Researcher: The target is a DUF5659 domain-containing protein from Thermodesulfobacteriota, possibly just one domain of it.

Target sequence: MEPQWLYTQLSIVAERLGIALLETNLKHEKPPVKSGICKIGRRYIVITDRQDPIEKRIDLLASCLKLHDLNHVYLLPKIRDFLDRQ

Starting antibody Fv, each chain numbered sequentially: VH: QVQLKQSGAELVRPGASVKLSCKASGYTFTRDITNWLKKRPGQGLEWIARISPSNGISYYNENFKDKATLTAEKSSSNVYMQLSSLTSEDSAVYFCAREYFDLYKKIYPDLVVWGTGTTVTVSS VL: DIVMTQSQKFMSTSGGDRVSITCKTSQNVDSEVAWFQQKPGQSPKLLIYSASKRFTGVSDRFTGSGSGTEFIFTISYAQSEDLADYFCHQGGGEPLTFGAGTKLELK

Backbone model:
């Protein structure tokens, strides 16, 4: 499965679920900012670093998606299989 | 310092569209979430939508899905909101406001920085 | 949607008195409530966030308390510069929602 395609598909799922996704150069921040998942009440914000490997960004976004009830969300079969293995 | 500068007042005809701008300065534009809000006299603020300027990903209040469209232009540090099919109900002051998220300090300040507001008047 | 209710539309002060404004939420929002001050022709100014934390540079005359579904904003010694509209806001769920506001007036 092509990593950029996978990341794009996970991003589409995140958008439908109302998950905010920030993609920026965190190592250039002053002070430096860590990538991660921010939860405020029922809101999720995924903060990614564009300079991180695509695999790391995929894992971060996937971990946020797995915090949601996906049983009533349409997922492509390959995407559902991917998330079930995480 | 950190500022959000909004475009000037708009007088528009019913049925037209208008595009409002919100220019960020004094911080990394792609680091924050930009929110848009509507204020009418005698009413509380209504949240319209938010956008992540880094990728254009937006989320809309259901009441505004068919009214508002958010875009971002990284080269100019601008966020835009287009309002379509204008009616008298769209006459309001529109604010942009910045949310900042800091995992390191675990501080989640709310809507800290606000633009000065843009008044939209839809002629009858 | 999470409804934010400020039952008092107006409050009066003679100056120097204690003013308290209540905000009730239709759902539990933990501590994800902020209080804003807005004067005519100005943008809102954040005073209190996370229910009880004072934003940088805000006078210690302003305090917030509460959690869950009931929140209280207090001005300990109201002054003429405090004459404004005050509204609560919840940031714990989208759509973000706001109280209708309470206008503090001179008696």
């Amino acid at each position: 499965m092509e990593p950029q395609w996978l990341y794009t598909q996970l991003s589409i799922v995140a958008e439908r679920l109302g998950i905010a996704l920030l993609e920026t150069n965190l190592k250039h921040e002053k002070p430096p900012v860590k990538s991660g998942i921010c939860k405020i009440g029922r809101r999720y914000i995924v903060i990614t670093d564009r300079q991180d490997p695509i695999e790391k960004r995929i894992d971060l976004l996937a971990s946020c998606l797995k915090l949601h009830d996906l049983n009533h969300v349409y997922l492509l079969p390959k995407i559902r299989d991917f998330l079930d293995r995480q | 310092q950190v500022q959000l500068k909004q475009s000037g007042a708009e007088l528009v005809r019913p049925g037209a569209s208008v595009k409002l701008s919100c220019k960020a300065s004094g911080y990394t534009f792609t680091r924050d979430i930009t929110n848009w809000l509507k204020k009418r006299p005698g009413q509380g603020l209504e949240w319209i939508a938010r956008i992540s300027p880094s990728n254009g990903i937006s989320y809309y209040n259901e009441n505004f899905k068919d009214k508002a469209t958010l875009t971002a232009e990284k080269s100019s540090s601008n966020v835009y909101m287009q309002l379509s099919s204008l009616t008298s109900e769209d006459s309001a002051v529109y604010f942009c406001a910045r949310e900042y998220f800091d995992l390191y300090k675990k501080i989640y300040p709310d809507l800290v920085v606000w633009g000065t507001g843009t008044t939209v008047t839809v002629s009858s | 949607d999470i409804v934010m209710t400020q039952s008092q539309k107006f409050m009066s002060t003679s100056g120097g008195d204690r003013v308290s404004i209540t905000c009730k939420t239709s759902q539990n929002v933990d501590s994800e409530v902020a209080w804003f001050q807005q004067k005519p022709g100005q943008s809102p100014k954040l005073l209190i966030y996370s229910a009880s934390k004072r934003f940088t540079g805000v006078s210690d005359r302003f305090t917030g308390s509460g959690s869950g579904t009931e929140f209280i904003f207090t001005i300990s010694y109201a002054q003429s510069e405090d004459l404004a509209d005050y509204f609560c806001h919840q940031g714990g769920g989208e759509p973000l929602t706001f109280g209708a506001g309470t206008k503090l007036e001179l008696k």

Where is the site?

Modeller: It centres on target strands carrying the hydrophobic L22, I40, I45 and I47, with exposed backbone along L21 to E23. Around them lie a helix bearing E15, the loop from P31 to S35, and the basic pair R42 and R43. Nothing here is measured in a lab: every structure and every effect comes from computer prediction.

Researcher: The first trial is VL G92Y/G93L. G92 makes a backbone-to-backbone hydrogen bond with target R42, and G93 grazes R43. What happens?

Modeller: Predicted affinity is far lower, and no reliable complex emerges. These glycines may allow a close approach to the arginines that bulky side chains prevent, though the two effects cannot be separated here.

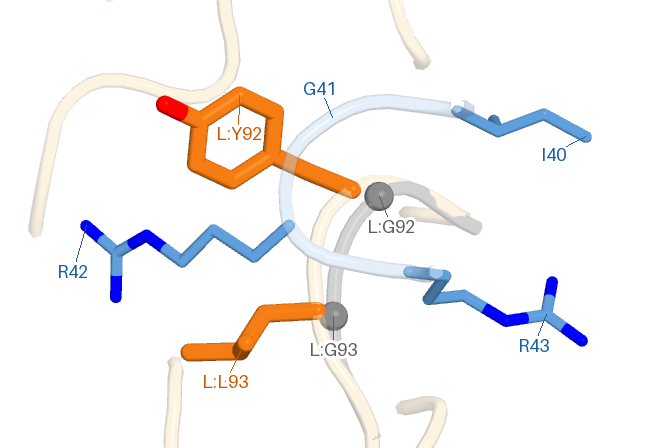
VL G92Y/G93L near target R42 and R43, with old side chains gray, new ones orange and target residues blue. Throughout, dashed lines are the polar contacts of just the one model drawn; the description keeps to bonds found in a majority of the models.

Researcher: What about VH R31S? The arginine rests against target E29.

Modeller: That variant is expected to be a much weaker binder. Its placement is uncertain, but serine plausibly lacks the reach and positive charge that suit a glutamate.

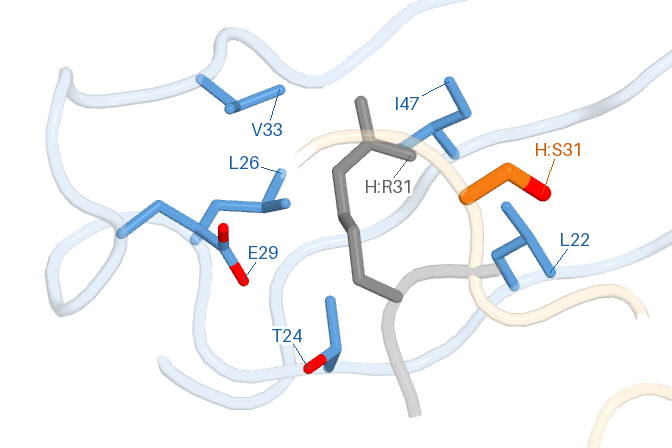
VH R31S near target T24, E29 and V33.

Researcher: In VH S52F/L103F, S52 hydrogen-bonds to the backbone of target L21, while L103 lies against G36, C38 and I47.

Modeller: The pair is predicted to bind far more weakly. F52 meets target A20, L22 and I45, and F103 spreads along V33 to C38 and onto I47, but the antibody shifts. The L21 bond goes, VH T30 loses its bond to target T24, and VH I33 leaves L22 and I45 for I40. The added bulk seems to displace a good fit.

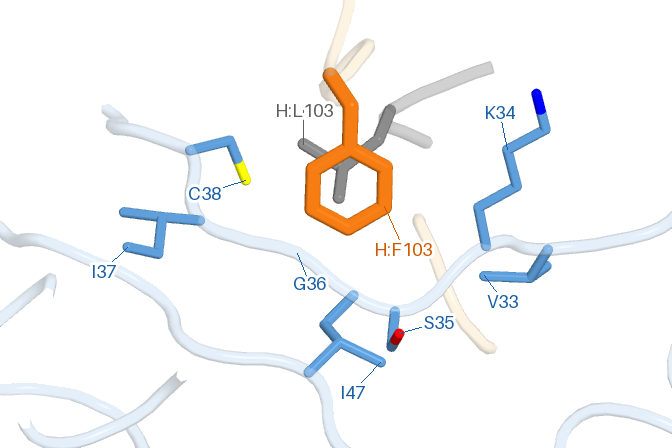
VH L103F with target V33 to C38 and I47.

Researcher: How does VH Y59L with VL N28E fare? Y59 covers target G18, and N28 only brushes R42.

Modeller: Predicted affinity drops sharply, leaving no trustworthy arrangement to inspect. A flat ring may suit the exposed backbone at a glycine better than leucine does, but either mutation could be responsible.

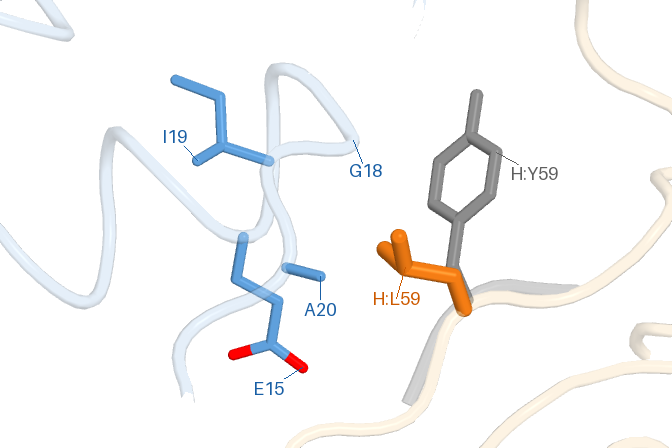
VH Y59L near target E15, G18 and A20.

Researcher: VL Q27N shortens a side chain that hydrogen-bonds to target R42.

Modeller: It is expected to be a far weaker binder, with no settled docking. Asparagine keeps the amide but is one carbon shorter, so it may fail to reach the arginine.

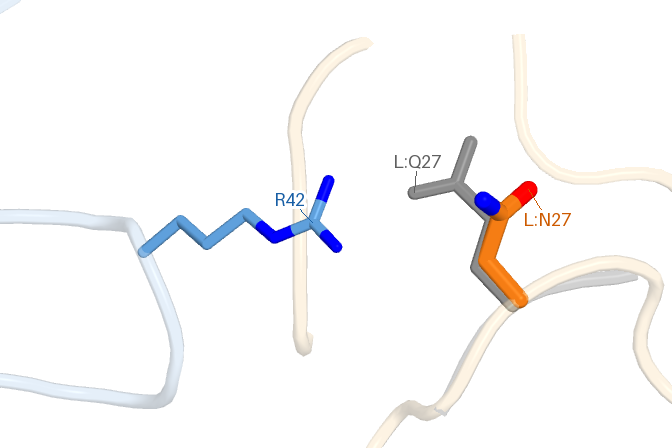
VL Q27N beside target R42.

Researcher: And VL G93L alone, at the glycine that skims target R43?

Modeller: This too is predicted to bind much more weakly, and its position is unresolved. G93L is therefore enough to do the damage without G92Y. The loop probably needs glycine's small size or backbone freedom.

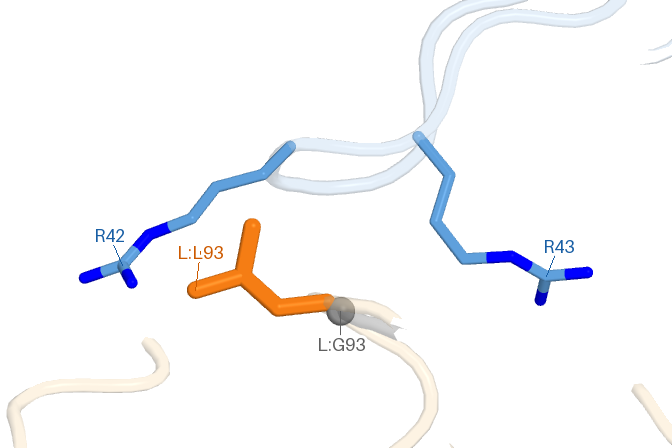
VL G93L near target R42 and R43.

Researcher: Take VH S54F with VL G93Q. S54 touches target E23 and hydrogen-bonds to its backbone, and G93 has that faint contact with R43.

Modeller: Predicted affinity is much lower, without a credible complex. That fits a need for glycine at VL 93, so it says little about phenylalanine at VH 54.

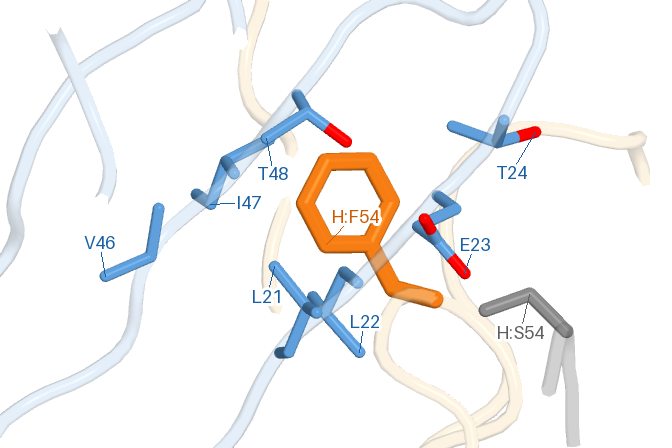
VH S54F near target L21 to T24.

Researcher: VH R50 hydrogen-bonds to the backbone of target G18 and touches A20, but sits near the like-charged R43. What does R50Y do?

Modeller: The result is expected to be a much weaker binder. The antibody docks differently, with Y50 against target P77 and R80 and hydrogen-bonded to R80 and the L75 backbone. The arginine's original contacts apparently outweigh any repulsion.

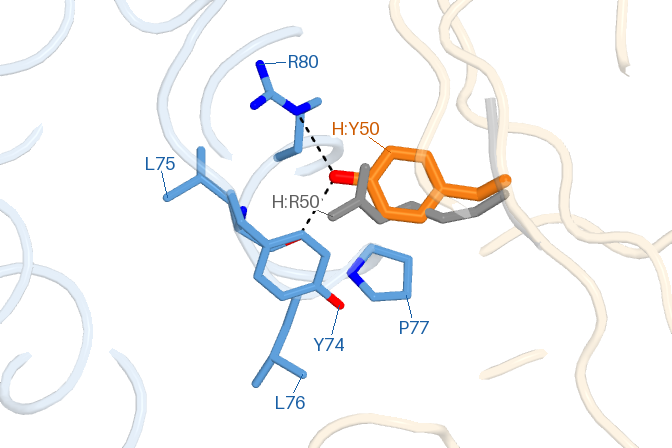
VH R50Y with target L75, P77 and R80.

Researcher: VH I57L changes a residue lying against target E15 and L21.

Modeller: This one is predicted to bind more tightly and becomes the current lead. L57 keeps both contacts and reaches target S11, while the backbone of neighbouring VH S58 gains a hydrogen bond to E15. Moving the branch away from the backbone probably lets the loop settle against the helix while staying hydrophobic.

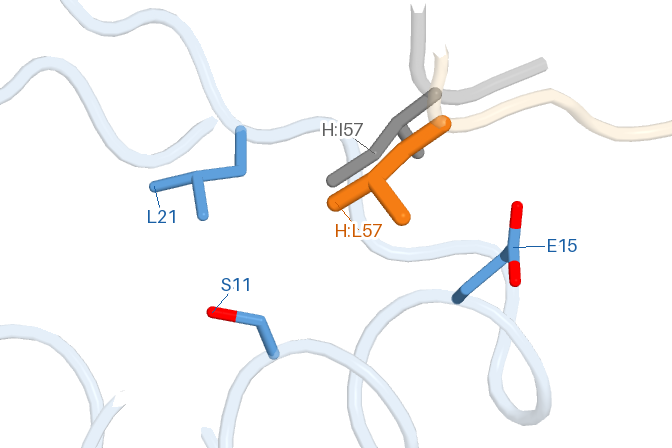
VH I57L with target S11, E15 and L21.

Researcher: On that lead, what about VH T30K? The threonine hydrogen-bonds to target T24.

Modeller: Predicted affinity falls steeply, and the binding geometry is unclear. A long, charged lysine is probably a poor substitute for a short hydroxyl partner.

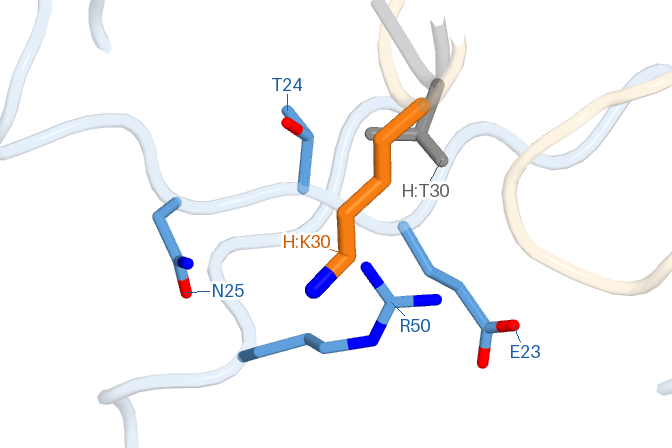
VH T30K near target E23, T24 and N25.

Researcher: Consider VH S54N/F101W. In the current lead, S54 keeps its E23 contacts and also bonds through its backbone to target R50. F101 sits on I40 and I45.

Modeller: The variant is expected to be a far weaker binder than the lead, and cannot be placed reliably. Tryptophan might crowd the hydrophobic patch, or asparagine might disturb the strand edge.

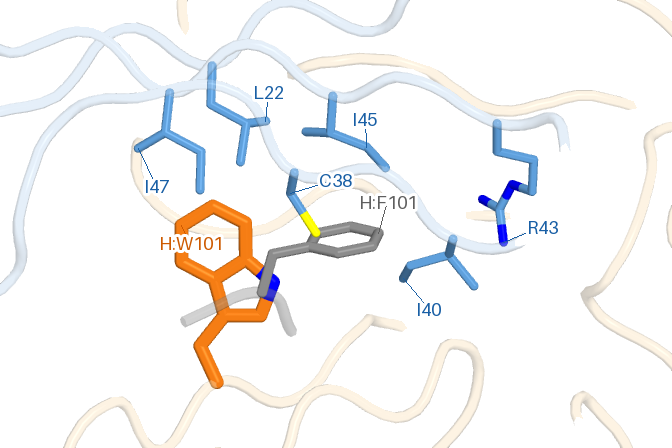
VH F101W near target L22, I40, I45 and I47.

Researcher: VH S54E/L103Q alters the same serine, plus the leucine now lying along target S35 to C38 and I47.

Modeller: It is predicted to bind much more weakly, with no dependable structure. Glutamate could repel target E23, and glutamine puts a polar group on a largely nonpolar surface. Neither explanation is tested separately.

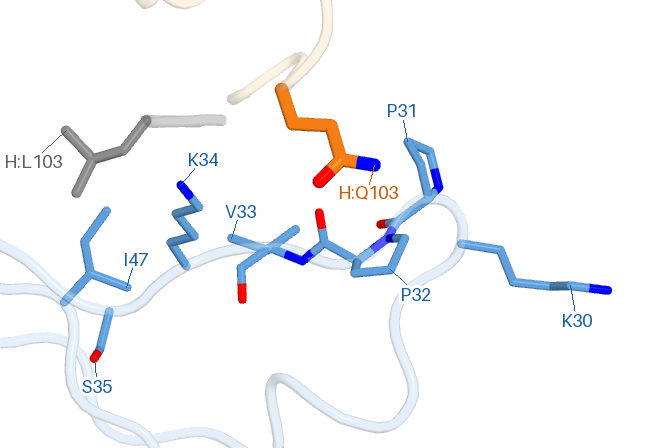
VH L103Q near target V33, K34, S35 and I47.

Researcher: What of VH S58P, where the backbone hydrogen-bonds to target E15?

Modeller: Predicted affinity is far lower. P58 hardly meets E15, VH N55 loses target E23, and VH L57 loses L21. A change in the loop's shape would explain why the neighbours suffer too.

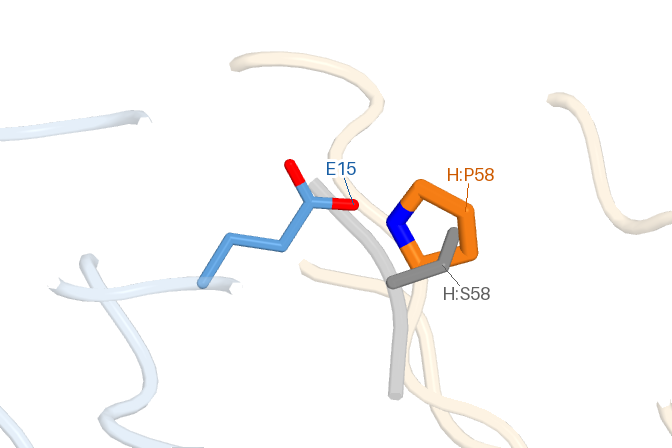
VH S58P beside target E15.

Researcher: And VH S58V, replacing that same E15-bonded serine?

Modeller: Valine is also expected to give a much weaker binder. The hydrogen bond disappears, leaving only marginal contact with E15. Although the bond uses backbone atoms, a small, unbranched serine may be what lets them line up.

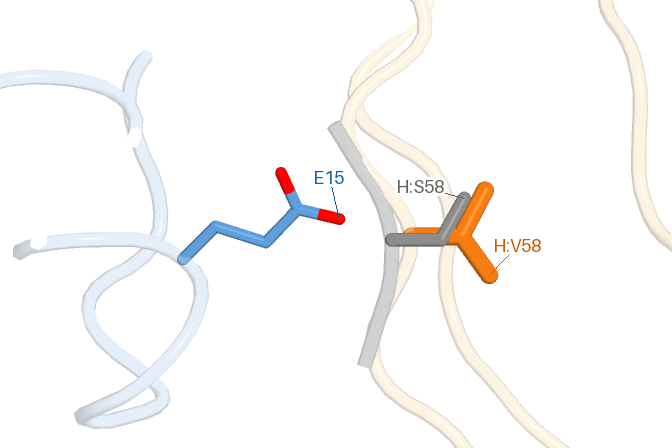
VH S58V beside target E15.

Researcher: VH L57N replaces the leucine nestled against target S11, E15 and L21.

Modeller: It is predicted to bind far more weakly, and the docking becomes doubtful. Asparagine is roughly leucine's shape but polar, which suggests that hydrophobic contact with L21 matters.

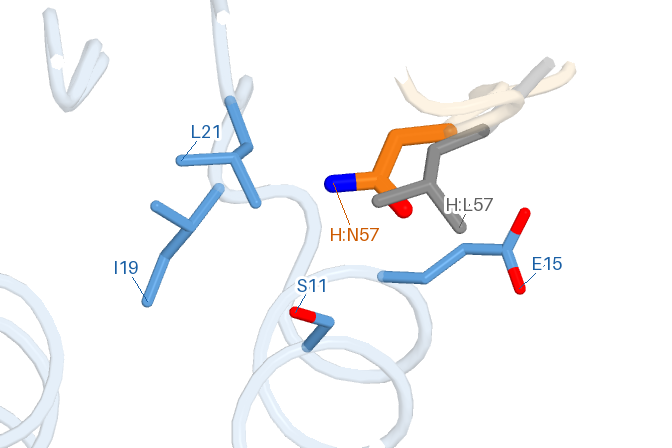
VH L57N near target S11, E15 and L21.

Researcher: How about VH S54Y with VL E32D? The serine bonds to target E23 and R50, and E32 leans on I40.

Modeller: Predicted affinity is much lower, and no convincing complex forms. The shorter aspartate may lose contact with I40, but this pair cannot assign the blame.

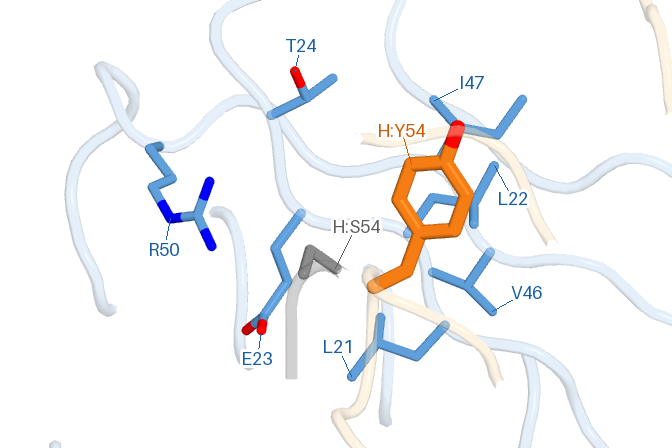
VH S54Y near target L22, E23 and R50.

Researcher: VH L57R puts a positive charge where leucine touches target S11, E15 and L21.

Modeller: This is expected to be a much weaker binder, with an ill-defined placement. Arginine could in principle pair with E15, but like asparagine it gives up the compact hydrophobic side chain this spot seems to prefer.

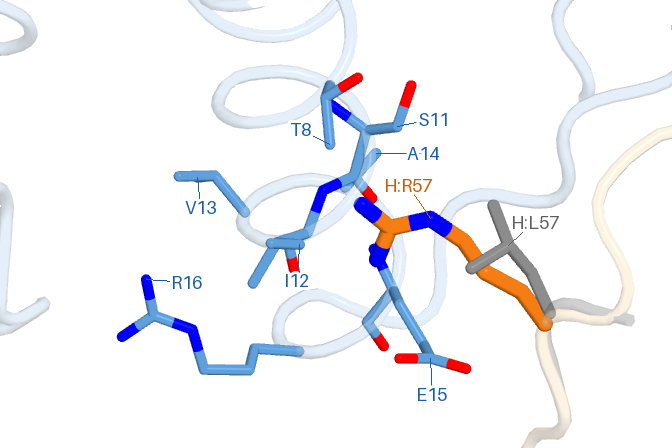
VH L57R near target S11, I12 and E15.

Researcher: What does VH S54Y/Y104T do? S54 has its bonds to target E23 and R50, and Y104 just grazes P32.

Modeller: Predicted affinity is higher, making this the current lead. Y54 trades the hydrogen bonds for packing against target E23 and R50, and T104 hydrogen-bonds to the backbone of P32 and K34. VH T30 adds packing on target T24, and VH F101 on L22 and I47. Threonine's short reach may let its loop sit closer, though neither mutation is tested alone. Tyrosine at VH 54 can evidently be accommodated, so its earlier failure may reflect VL E32D or the absence of Y104T.

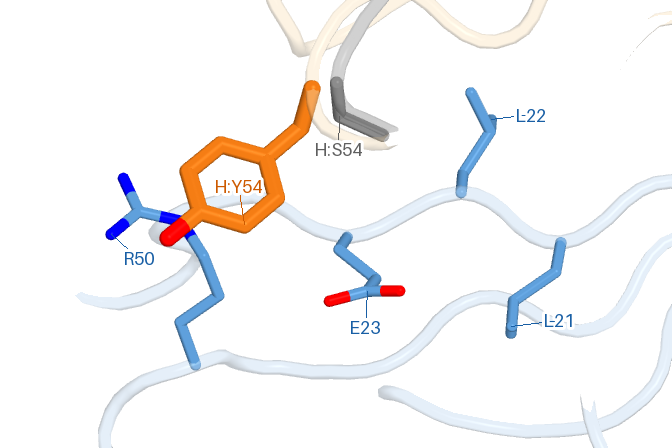
VH S54Y with target L21, L22, E23 and R50.

Researcher: Which design comes out best overall?

Modeller: The one carrying VH S54Y/I57L/Y104T, with VL unchanged. It is predicted to bind more tightly than the start, and its interface is modelled with confidence.

Its sequence: VH: QVQLKQSGAELVRPGASVKLSCKASGYTFTRDITNWLKKRPGQGLEWIARISPYNGLSYYNENFKDKATLTAEKSSSNVYMQLSSLTSEDSAVYFCAREYFDLTKKIYPDLVVWGTGTTVTVSS VL: DIVMTQSQKFMSTSGGDRVSITCKTSQNVDSEVAWFQQKPGQSPKLLIYSASKRFTGVSDRFTGSGSGTEFIFTISYAQSEDLADYFCHQGGGEPLTFGAGTKLELK

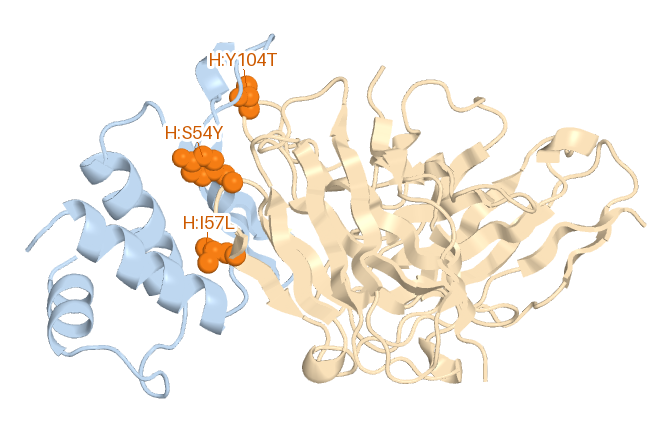
The final complex, with the target pale blue, the binder pale orange and side chains that differ from the start as orange spheres.

Researcher: So what does this target want from a binder?

Modeller: The predictions favor hydrophobic cover for target L22, C38, I40, I45 and I47, supplied by VH I33, F101, L103 and Y108. They also favor hydrogen bonds to exposed target backbone: VH R50 to G18, S52 and N55 to L21, and T104 to P32 and K34. At the helix, leucine does best at VH 57, with serine at 58. VH Y54 fits against target E23 and R50, at least alongside T104.

Around the rim, they favor matching charge and reach. VH R31 pairs with target E29, VH T30 bonds to T24, VL Q27 bonds to R42, and VH E99 and VL E94 form salt bridges with R43. The glycine-rich VL loop lies close to both arginines.

They argue against bulk at VL 93, polar or charged residues at VH 57, proline or valine at VH 58, and shortening VH R31 or VL Q27. Tyrosine at VH 50 and lysine at VH 30 also fare badly. Many of those variants give no reliable structure, so the reasons remain inferences.